The target was a VCBS repeat-containing protein from Cyanophyceae, and the sequence used may represent one domain of it. Its binding site combined a largely hydrophobic helical face with several exposed aromatic side chains, many of them on loops.

Target sequence: MSRSAGKWQRLSTDSPSNLPSDSASDLPSGLPSDLPSQFINRGWSHGTNVWRRSLSVAIALCLSSCAETAIEATGVETQNVLAGEPASDVAATTTKATEVELNDALEQPRELHEGPVQVRFRYRQDAEAWGGEVQYTLLYNGQPQLEQTQESTAYGGVSLQDLDADGTAEVIIRTYSGGAHCCTSHIIHRWQGDRFETTDTGFRDGEGGSFRDLDGDGRLEFVAFDNAFLYAFSSYAGSFPPSQIWALQDGQLVDVTRQHPAELRAIANQMREAVLTVQADTNEVNGILAGYVAQMILLGEYEQGWAFMLANYDRTSDWGLEIYKDGQVVYRYPDFPAALEAFLTEQGYLPAGGSAAR

The starting design was a helical minibinder of 88 residues: MTISQMADLIVFFLVAEKFNEGKEGAKELVREVLRTFKANGLTKKQAMRLALSIQEWFYILYRKRGGKAEDADEINEFIRKELNKIFS

Predicted structure:
Amino acid sequence: MSRSAGKWQRLSTDSPSNLPSDSASDLPSGLPSDLPSQFINRGWSHGTNVWRRSLSVAIALCLSSCAETAIEATGVETQNVLAGEPASDVAATTTKATEVELNDALEQPRELHEGPVQVRFRYRQDAEAWGGEVQYTLLYNGQPQLEQTQESTAYGGVSLQDLDADGTAEVIIRTYSGGAHCCTSHIIHRWQGDRFETTDTGFRDGEGGSFRDLDGDGRLEFVAFDNAFLYAFSSYAGSFPPSQIWALQDGQLVDVTRQHPAELRAIANQMREAVLTVQADTNEVNGILAGYVAQMILLGEYEQGWAFMLANYDRTSDWGLEIYKDGQVVYRYPDFPAALEAFLTEQGYLPAGGSAAR
Amino acid sequence: MTISQMADLIVFFLVAEKFNEGKEGAKELVREVLRTFKANGLTKKQAMRLALSIQEWFYILYRKRGGKAEDADEINEFIRKELNKIFS
Repeated sequence: MSRSAGKWQRLSTDSPSNLPSDSASDLPSGLPSDLPSQFINRGWSHGTNVWRRSLSVAIALCLSSCAETAIEATGVETQNVLAGEPASDVAATTTKATEVELNDALEQPRELHEGPVQVRFRYRQDAEAWGGEVQYTLLYNGQPQLEQTQESTAYGGVSLQDLDADGTAEVIIRTYSGGAHCCTSHIIHRWQGDRFETTDTGFRDGEGGSFRDLDGDGRLEFVAFDNAFLYAFSSYAGSFPPSQIWALQDGQLVDVTRQHPAELRAIANQMREAVLTVQADTNEVNGILAGYVAQMILLGEYEQGWAFMLANYDRTSDWGLEIYKDGQVVYRYPDFPAALEAFLTEQGYLPAGGSAAR
Repeated sequence: MTISQMADLIVFFLVAEKFNEGKEGAKELVREVLRTFKANGLTKKQAMRLALSIQEWFYILYRKRGGKAEDADEINEFIRKELNKIFS
């Protein structure tokens, strides 16, 4: 098995991050003040090797600071610098299934079972490729029902967990592409009475999300973040995406984000605290504020979130103000609030029909 | 600088280089990055982990900036091939 070059699209985004615009204005996409549009246009983009050597020095310095352990762990542990902690200190009933890592199925097949549900699997690593595949058979009452193959590095896993509290465990195949902070998917197989149905979370940044019982009803929610906010108004490290919460209902993942205001509020509070901390240490506050306004919209508190953004945004940043076509800026928003309003409309947080709050 | 921040920086420069210097400029940056990984003691497995993240986010950011999928796929294929060559 091999990864096709035409299959490098791994991050699940249900909507493009490009904003539709009938404006022909060309605008550079802004990273912070020492970043690309200025470098591209002044000296760096003229083919000099100075920035390549500077980048190589920066890489070497980063790696020489004992980064080896962090590299081996980076796909999971380092992506949470700005990710929120779970809202609840309340003792939610959380059932943690034992997950078998794909690495443990490399040399020999493994098997899990719970009640009538069974999964037999093995991991095959291709020496010529960057990962491998998990090959598995799902069984119900001892009878084979489905055979599947999924691409993953050895850092994926297989588990059984009753997500929808119907008394029958779902089969969860967690894949990991093996990057520094990307990407994880969860493939979910549910017995629907006469066959396994399949749904998935799509590829998501970091750990992809987690299954938690947010309201104590015995059903687990898939708690994730809206990856469309990554890089939108700051670097990755300065981005703080808003919550996306999903529930398995009748074999399909359904967006239930707005049904969990306690979780949304806890994350909004963390975003607010991060804004105050970042303003003291860096100039990447707009990436946090973009997520904060979205989070407050999810809470039904758009006006409060917008007012806080207006009081705190970095007026000097041009990151995310440009719309590109074929590498050329075709439009530039006049400021961050204008760009943010358009972005939130494109992502579905604000009503369609223009920037007017209809 | 964290490893995640380093990967971000690499992705950012690779996108910029592809738009401004074309595929040959981007390929040269890839060679320099991968040689720097090796010179600093990364194993093939460690370099593959970083490269996968770089490829995924390069594709996403390049496409967001109006780049064509085929162009991103070409650079991502080159990253795979060059990594195998340098870490052979």

All complexes described here were modelled, and all binding outcomes were predicted from them rather than measured. At the start, the binder's first two helices lay against the target helix bearing Leu55, Ile59 and Leu63. The first and third helices met target Tyr231, while the third and fourth gathered around target Trp130. Each variant was made from, and compared with, the best design so far, called the incumbent.

The first variant combined Asp8Leu, Phe19Leu and Glu77Arg, and predicted affinity decreased sharply. In the incumbent, Asp8 on the first helix hydrogen-bonded to target Tyr231 and lay against that ring and Tyr236. Further along the same helix, Phe19 touched target Gly327, whereas binder Glu77, on the fourth helix, had no consistent partner. The variant could not be placed reliably on the target. Leucine cannot form the aspartate's hydrogen bond, which offered a plausible explanation, but the three edits were not tested separately. None was retained.

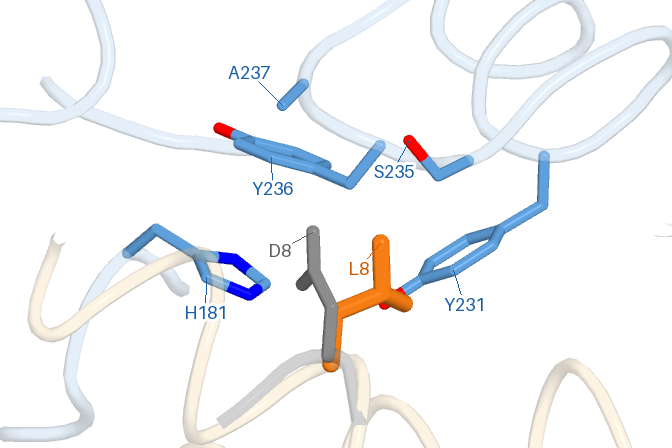
Asp8Leu, with the variant laid onto the incumbent's pose, showing the old side chain in gray, the new one in orange, and target residues including Tyr231, Ser235 and Tyr236 in blue. Throughout, dashed lines are the polar contacts of just the one model drawn; the text follows the consensus of the predictions, so the two can differ.

Arg49Asn, on the third helix, scored below the incumbent in predicted binding. The arginine had hydrogen-bonded to the backbone of target Ile71 and Glu72 and rested against Glu72, Tyr155 and Gly178. With asparagine, no dependable binding orientation emerged. This short, polar side chain probably offered neither the reach nor the aliphatic surface of arginine. The starting design remained the incumbent.

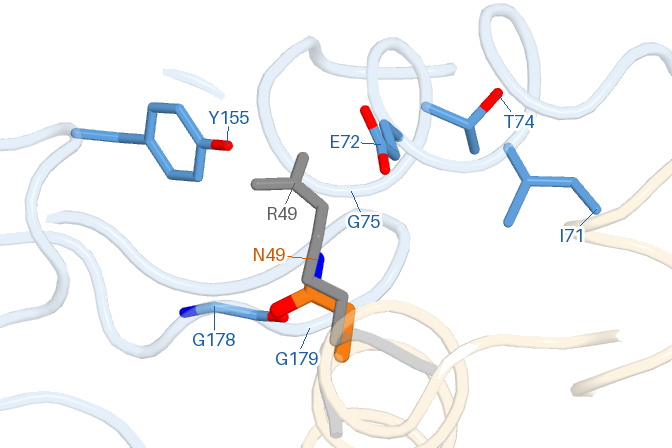
Arg49Asn beside target Ile71, Glu72, Tyr155 and Gly178.

Trp57Arg, also on the third helix, was predicted to boost binding greatly. The tryptophan had hydrogen-bonded to target His181 and contacted Cys182, Asp205, Leu230 and Tyr231. Arginine instead lay against target Tyr231 and Tyr236, and the whole binder shifted. Binder Asp8 gained a hydrogen bond to target Ser235, while binder Leu9 and Phe12 met target Phe39 and Pro32, respectively. Some contacts were given up, including the hydrogen bond from binder Arg49 to the backbone of target Ile71. The flat, cationic end of arginine pairs well with aromatic rings, although the benefit may have come as much from the repositioning as from this local chemistry. The variant became the incumbent.

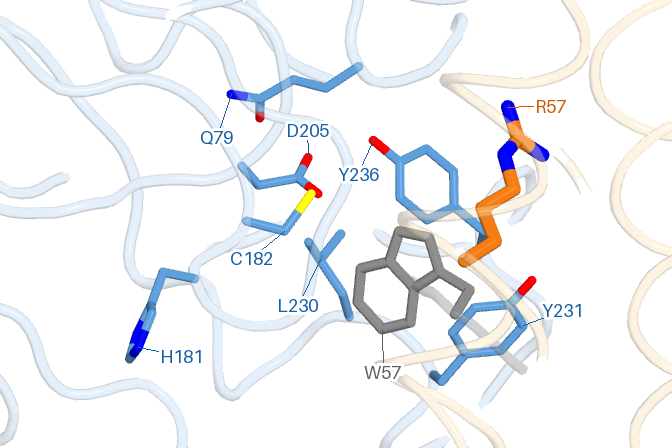
Trp57Arg among target His181, Asp205, Tyr231 and Tyr236.

With Arg49Leu, Glu56Gly and Asn84Phe added together, predicted affinity increased. On the third helix, Leu49 still touched target Glu72, but lacked the arginine's hydrogen bond to that residue's backbone and its contact with target Tyr155. Binder Glu56 had lain against target Cys182 and Cys183 and hydrogen-bonded to the backbone of Gly206, at the price of holding its negative charge near target Asp205. Glycine removed that charge and only grazed the patch. On the fourth helix, Asn84 had hydrogen-bonded to the backbone of target Glu128, whereas phenylalanine spread across the loop from Ala127 to Trp130.

Nearby contacts were redistributed: binder Lys44 reached target Trp130 as binder Ala51 and Leu52 left it. Relief of charge repulsion and broader packing on the loop were both reasonable explanations, but no single edit could be credited. All three were carried forward in the new incumbent.

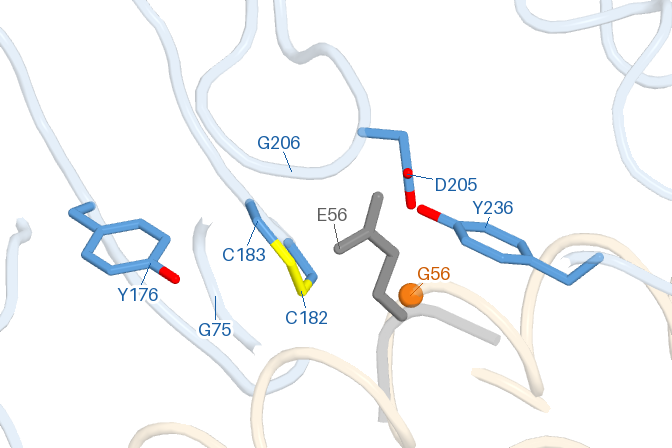
Glu56Gly near target Cys182, Cys183, Asp205 and Gly206.

Thr36Glu left predicted affinity essentially unchanged. The threonine, on the second helix, had touched target Ser56 and Ile59, and glutamate kept only the serine contact. Binder Met6, Ile10, Val33 and Phe37 also covered target Ile59, which may have made the threonine's share dispensable. The edit was not adopted.

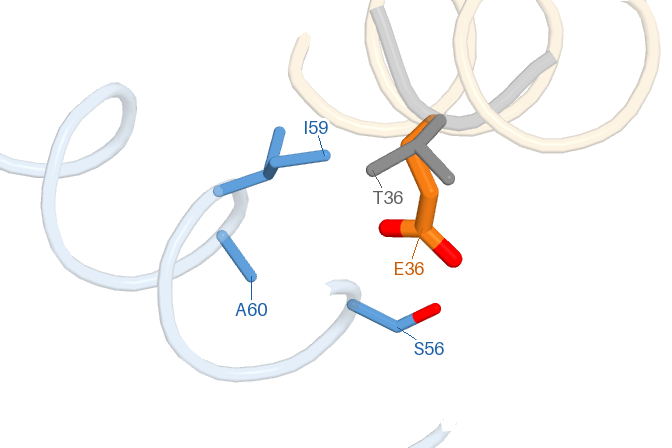
Thr36Glu opposite target Ser56, Ile59 and Ala60.

Asp8Tyr was expected to reduce affinity severely. By this stage the binder's aspartate hydrogen-bonded to target Tyr231 and Ser235 and to the backbone of Tyr236 and Ala237. Once it was replaced, the model could not settle on a trustworthy complex. A compact carboxylate can accept hydrogen bonds from several directions, an arrangement that a bulky phenol was unlikely to reproduce. This reading also fitted the earlier variant containing Asp8Leu, and here the position was tested alone. Aspartate stayed.

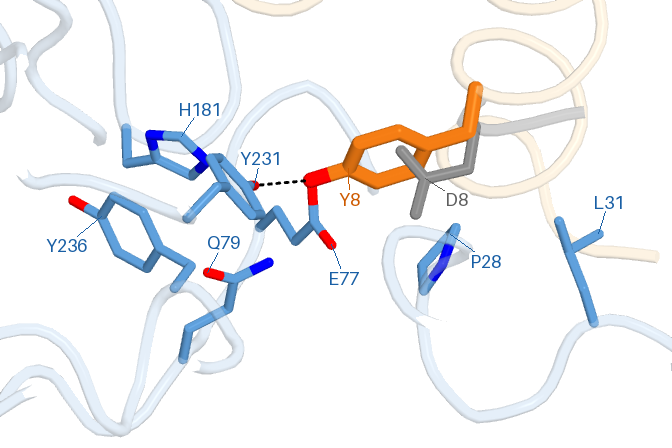
Asp8Tyr with target Glu77, His181, Tyr231 and Tyr236.

The Leu83His variant scored about level with the incumbent in predicted binding. Leu83, on the fourth helix, had leaned on target Trp130 and hydrogen-bonded to it through its own backbone. Histidine preserved the packing without the hydrogen bond. Binder Lys44 and Phe84 also lost touch with the tryptophan, while Ala51, Leu52 and Gln55 gained it. The indole apparently accepted either set of neighbours about equally, and the incumbent was kept.

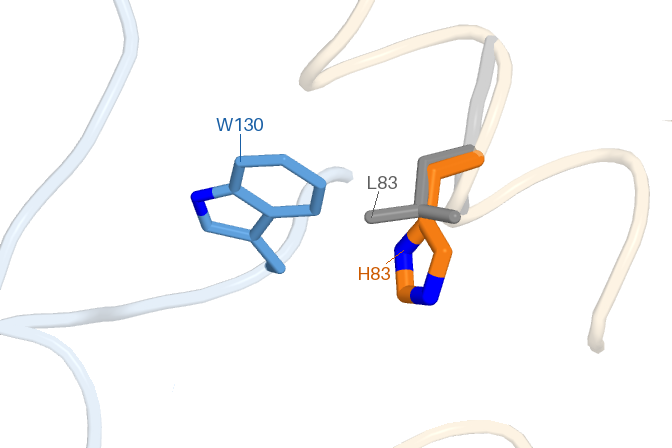
Leu83His next to target Trp130.

Met6Leu, on the first helix, made no appreciable difference to predicted affinity. Leucine contacted the same target residues as methionine: Ile59, Cys62 and Leu63. Elsewhere, binder Met1 parted from target Ala58, and the backbone hydrogen bond from binder Leu83 to target Trp130 disappeared. The patch seemed to accept either of these similarly sized hydrophobic side chains. Methionine was retained.

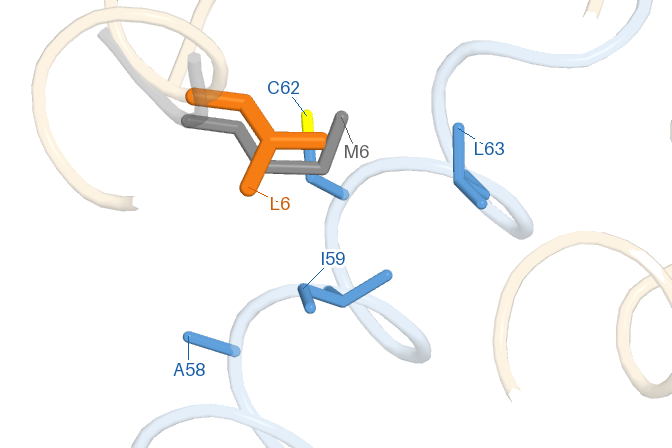
Met6Leu alongside target Ala58, Ile59, Cys62 and Leu63.

Together, Phe13Leu, Leu50Glu and Lys64Trp were predicted to diminish binding drastically. Phe13, on the first helix, had nestled among target Phe39, Trp51 and Leu55. On the third helix, Leu50 had merely brushed target Thr74, while Lys64 hydrogen-bonded to the backbone of target Ala228 and lay along Tyr231 and Ala232. The variant's placement was too uncertain for new contacts to be read. A smaller residue in the aromatic cluster, a new negative charge or the loss of the lysine's hydrogen bond could each have contributed. The set was discarded.

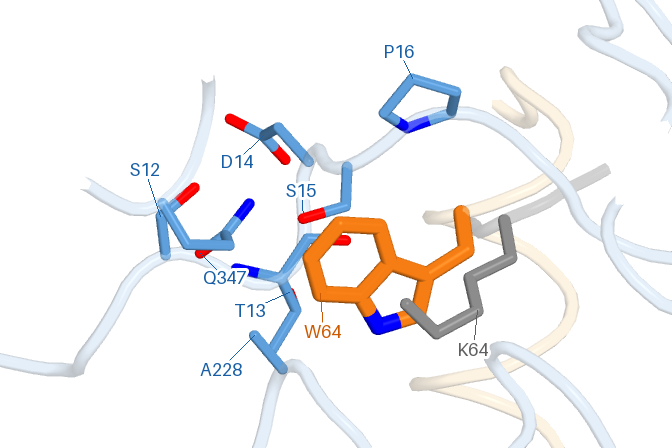
Lys64Trp, with the variant laid onto the incumbent's pose, near target Ser12 through Pro16, Ala228 and Gln347.

Predicted affinity decreased with Gly66Glu, in the loop after the third helix. The glycine had formed a backbone-to-backbone hydrogen bond with target Asp326. Glutamate lay against target Tyr324 instead, and more distant contacts also changed, with binder Gln55 leaving target Gly178. Glycine may have allowed a backbone shape that glutamate adopted less readily, and an added carboxylate near the target's aspartate may also have been unwelcome. The incumbent stood.

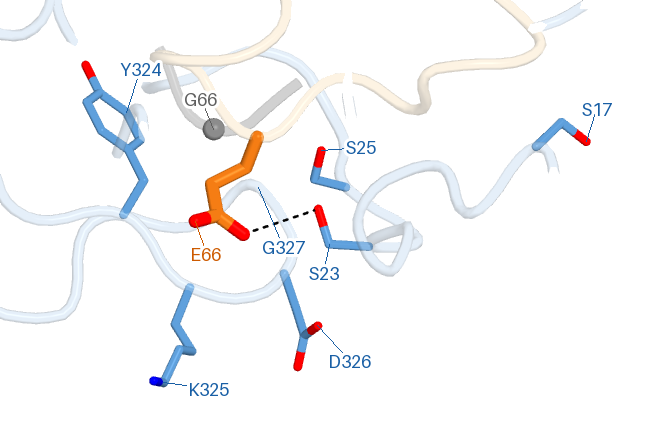
Gly66Glu beside target Tyr324, Lys325, Asp326 and Gly327.

Leu61Trp, on the third helix, was expected to reduce affinity. Tryptophan kept the leucine's contact with target Tyr231 and also reached Trp319, while binder Arg65 gained a hydrogen bond to target Tyr324. However, binder Ile3 lost target Thr74, binder Leu49 lost target Glu72, and binder Leu83 lost its backbone hydrogen bond to target Trp130. The larger ring may have gained local contact at the expense of the overall fit, though the contacts alone did not settle the matter. Leucine remained.

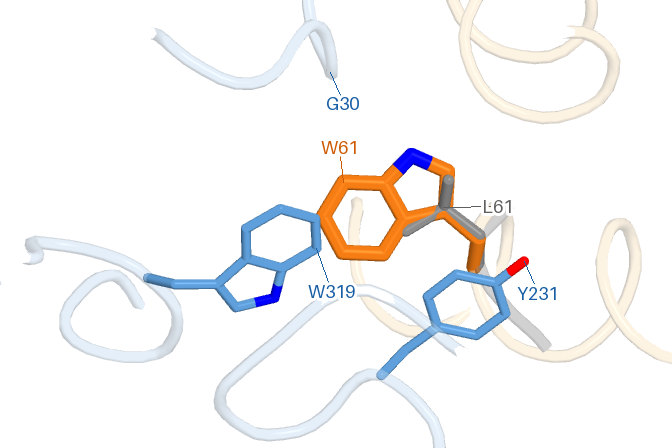
Leu61Trp with target Gly30, Tyr231 and Trp319.

Arg57Val scored far below the incumbent in predicted binding. In the incumbent's complex, the arginine formed a salt bridge with target Glu77 as well as lying against Tyr231 and Tyr236. The valine variant had no well-defined position on the target. A short, branched hydrocarbon could not supply the charge and probably could not span the two rings. Since arginine had also outperformed the bulky tryptophan, flexible reach combined with positive charge seemed to matter more here than hydrophobicity. Arginine was kept.

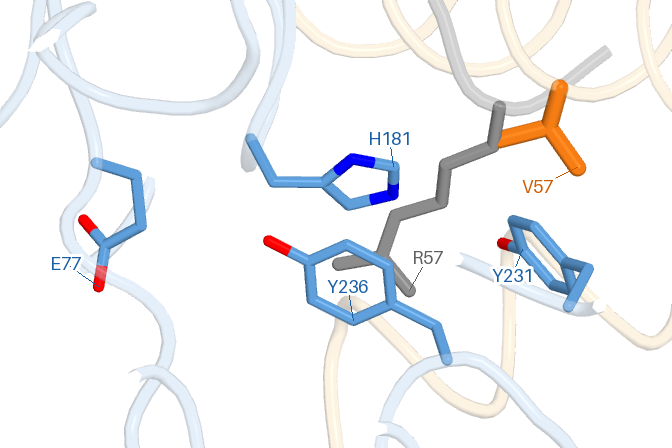
Arg57Val among target Glu77, His181, Tyr231 and Tyr236.

Val33Glu, on the second helix, was predicted to diminish binding. Valine had touched target Ile59, whereas glutamate contacted target Leu55 and Ser56 and hydrogen-bonded to the serine. Losses elsewhere included the salt bridge between binder Arg80 and target Asp126. The new hydrogen bond probably did not repay the cost of bringing a charge against a hydrophobic face, and the edit was dropped.

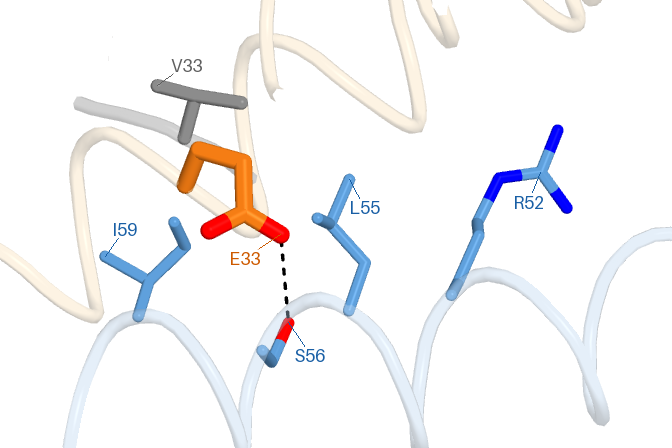
Val33Glu opposite target Arg52, Leu55, Ser56 and Ile59.

The best design overall was the fourth variant, which carried Arg49Leu, Glu56Gly, Trp57Arg and Asn84Phe and scored far above the starting design in predicted binding.

Final sequence: MTISQMADLIVFFLVAEKFNEGKEGAKELVREVLRTFKANGLTKKQAMLLALSIQGRFYILYRKRGGKAEDADEINEFIRKELFKIFS

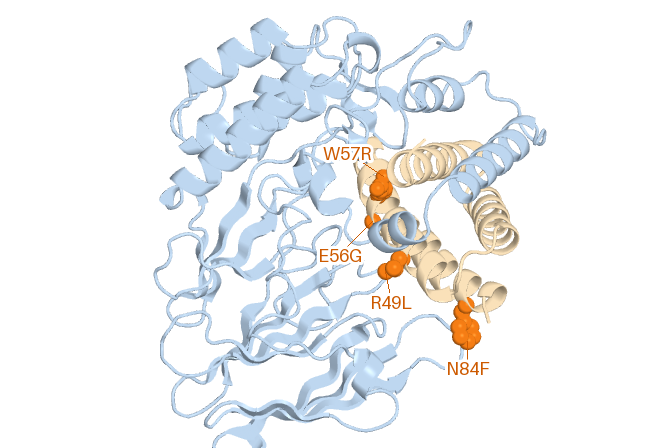
The final complex, with the target in pale blue, the binder in pale orange, and the side chains that differ from the start as orange spheres.

The predictions most clearly favored two charged binder residues at the target's Tyr231 and Tyr236: a compact aspartate at position 8 to accept hydrogen bonds, and an arginine at position 57 to lie along the rings and reach target Glu77. Against the helix around target Ile59 they favored hydrophobic cover, with valine at binder position 33 and either methionine or leucine at 6, although position 36 tolerated glutamate. Binder Leu49, Gly56 and Phe84 were favored as a group, which removed an acid beside target Asp205 and laid an aromatic ring on the Trp130 loop. Support for keeping binder Phe13 and Lys64 likewise came only from a combined variant. The changes to avoid, by these predictions, were a bulky ring at binder position 8 or 61, a short hydrophobic residue at 57, and glutamate in place of Val33 or the loop residue Gly66.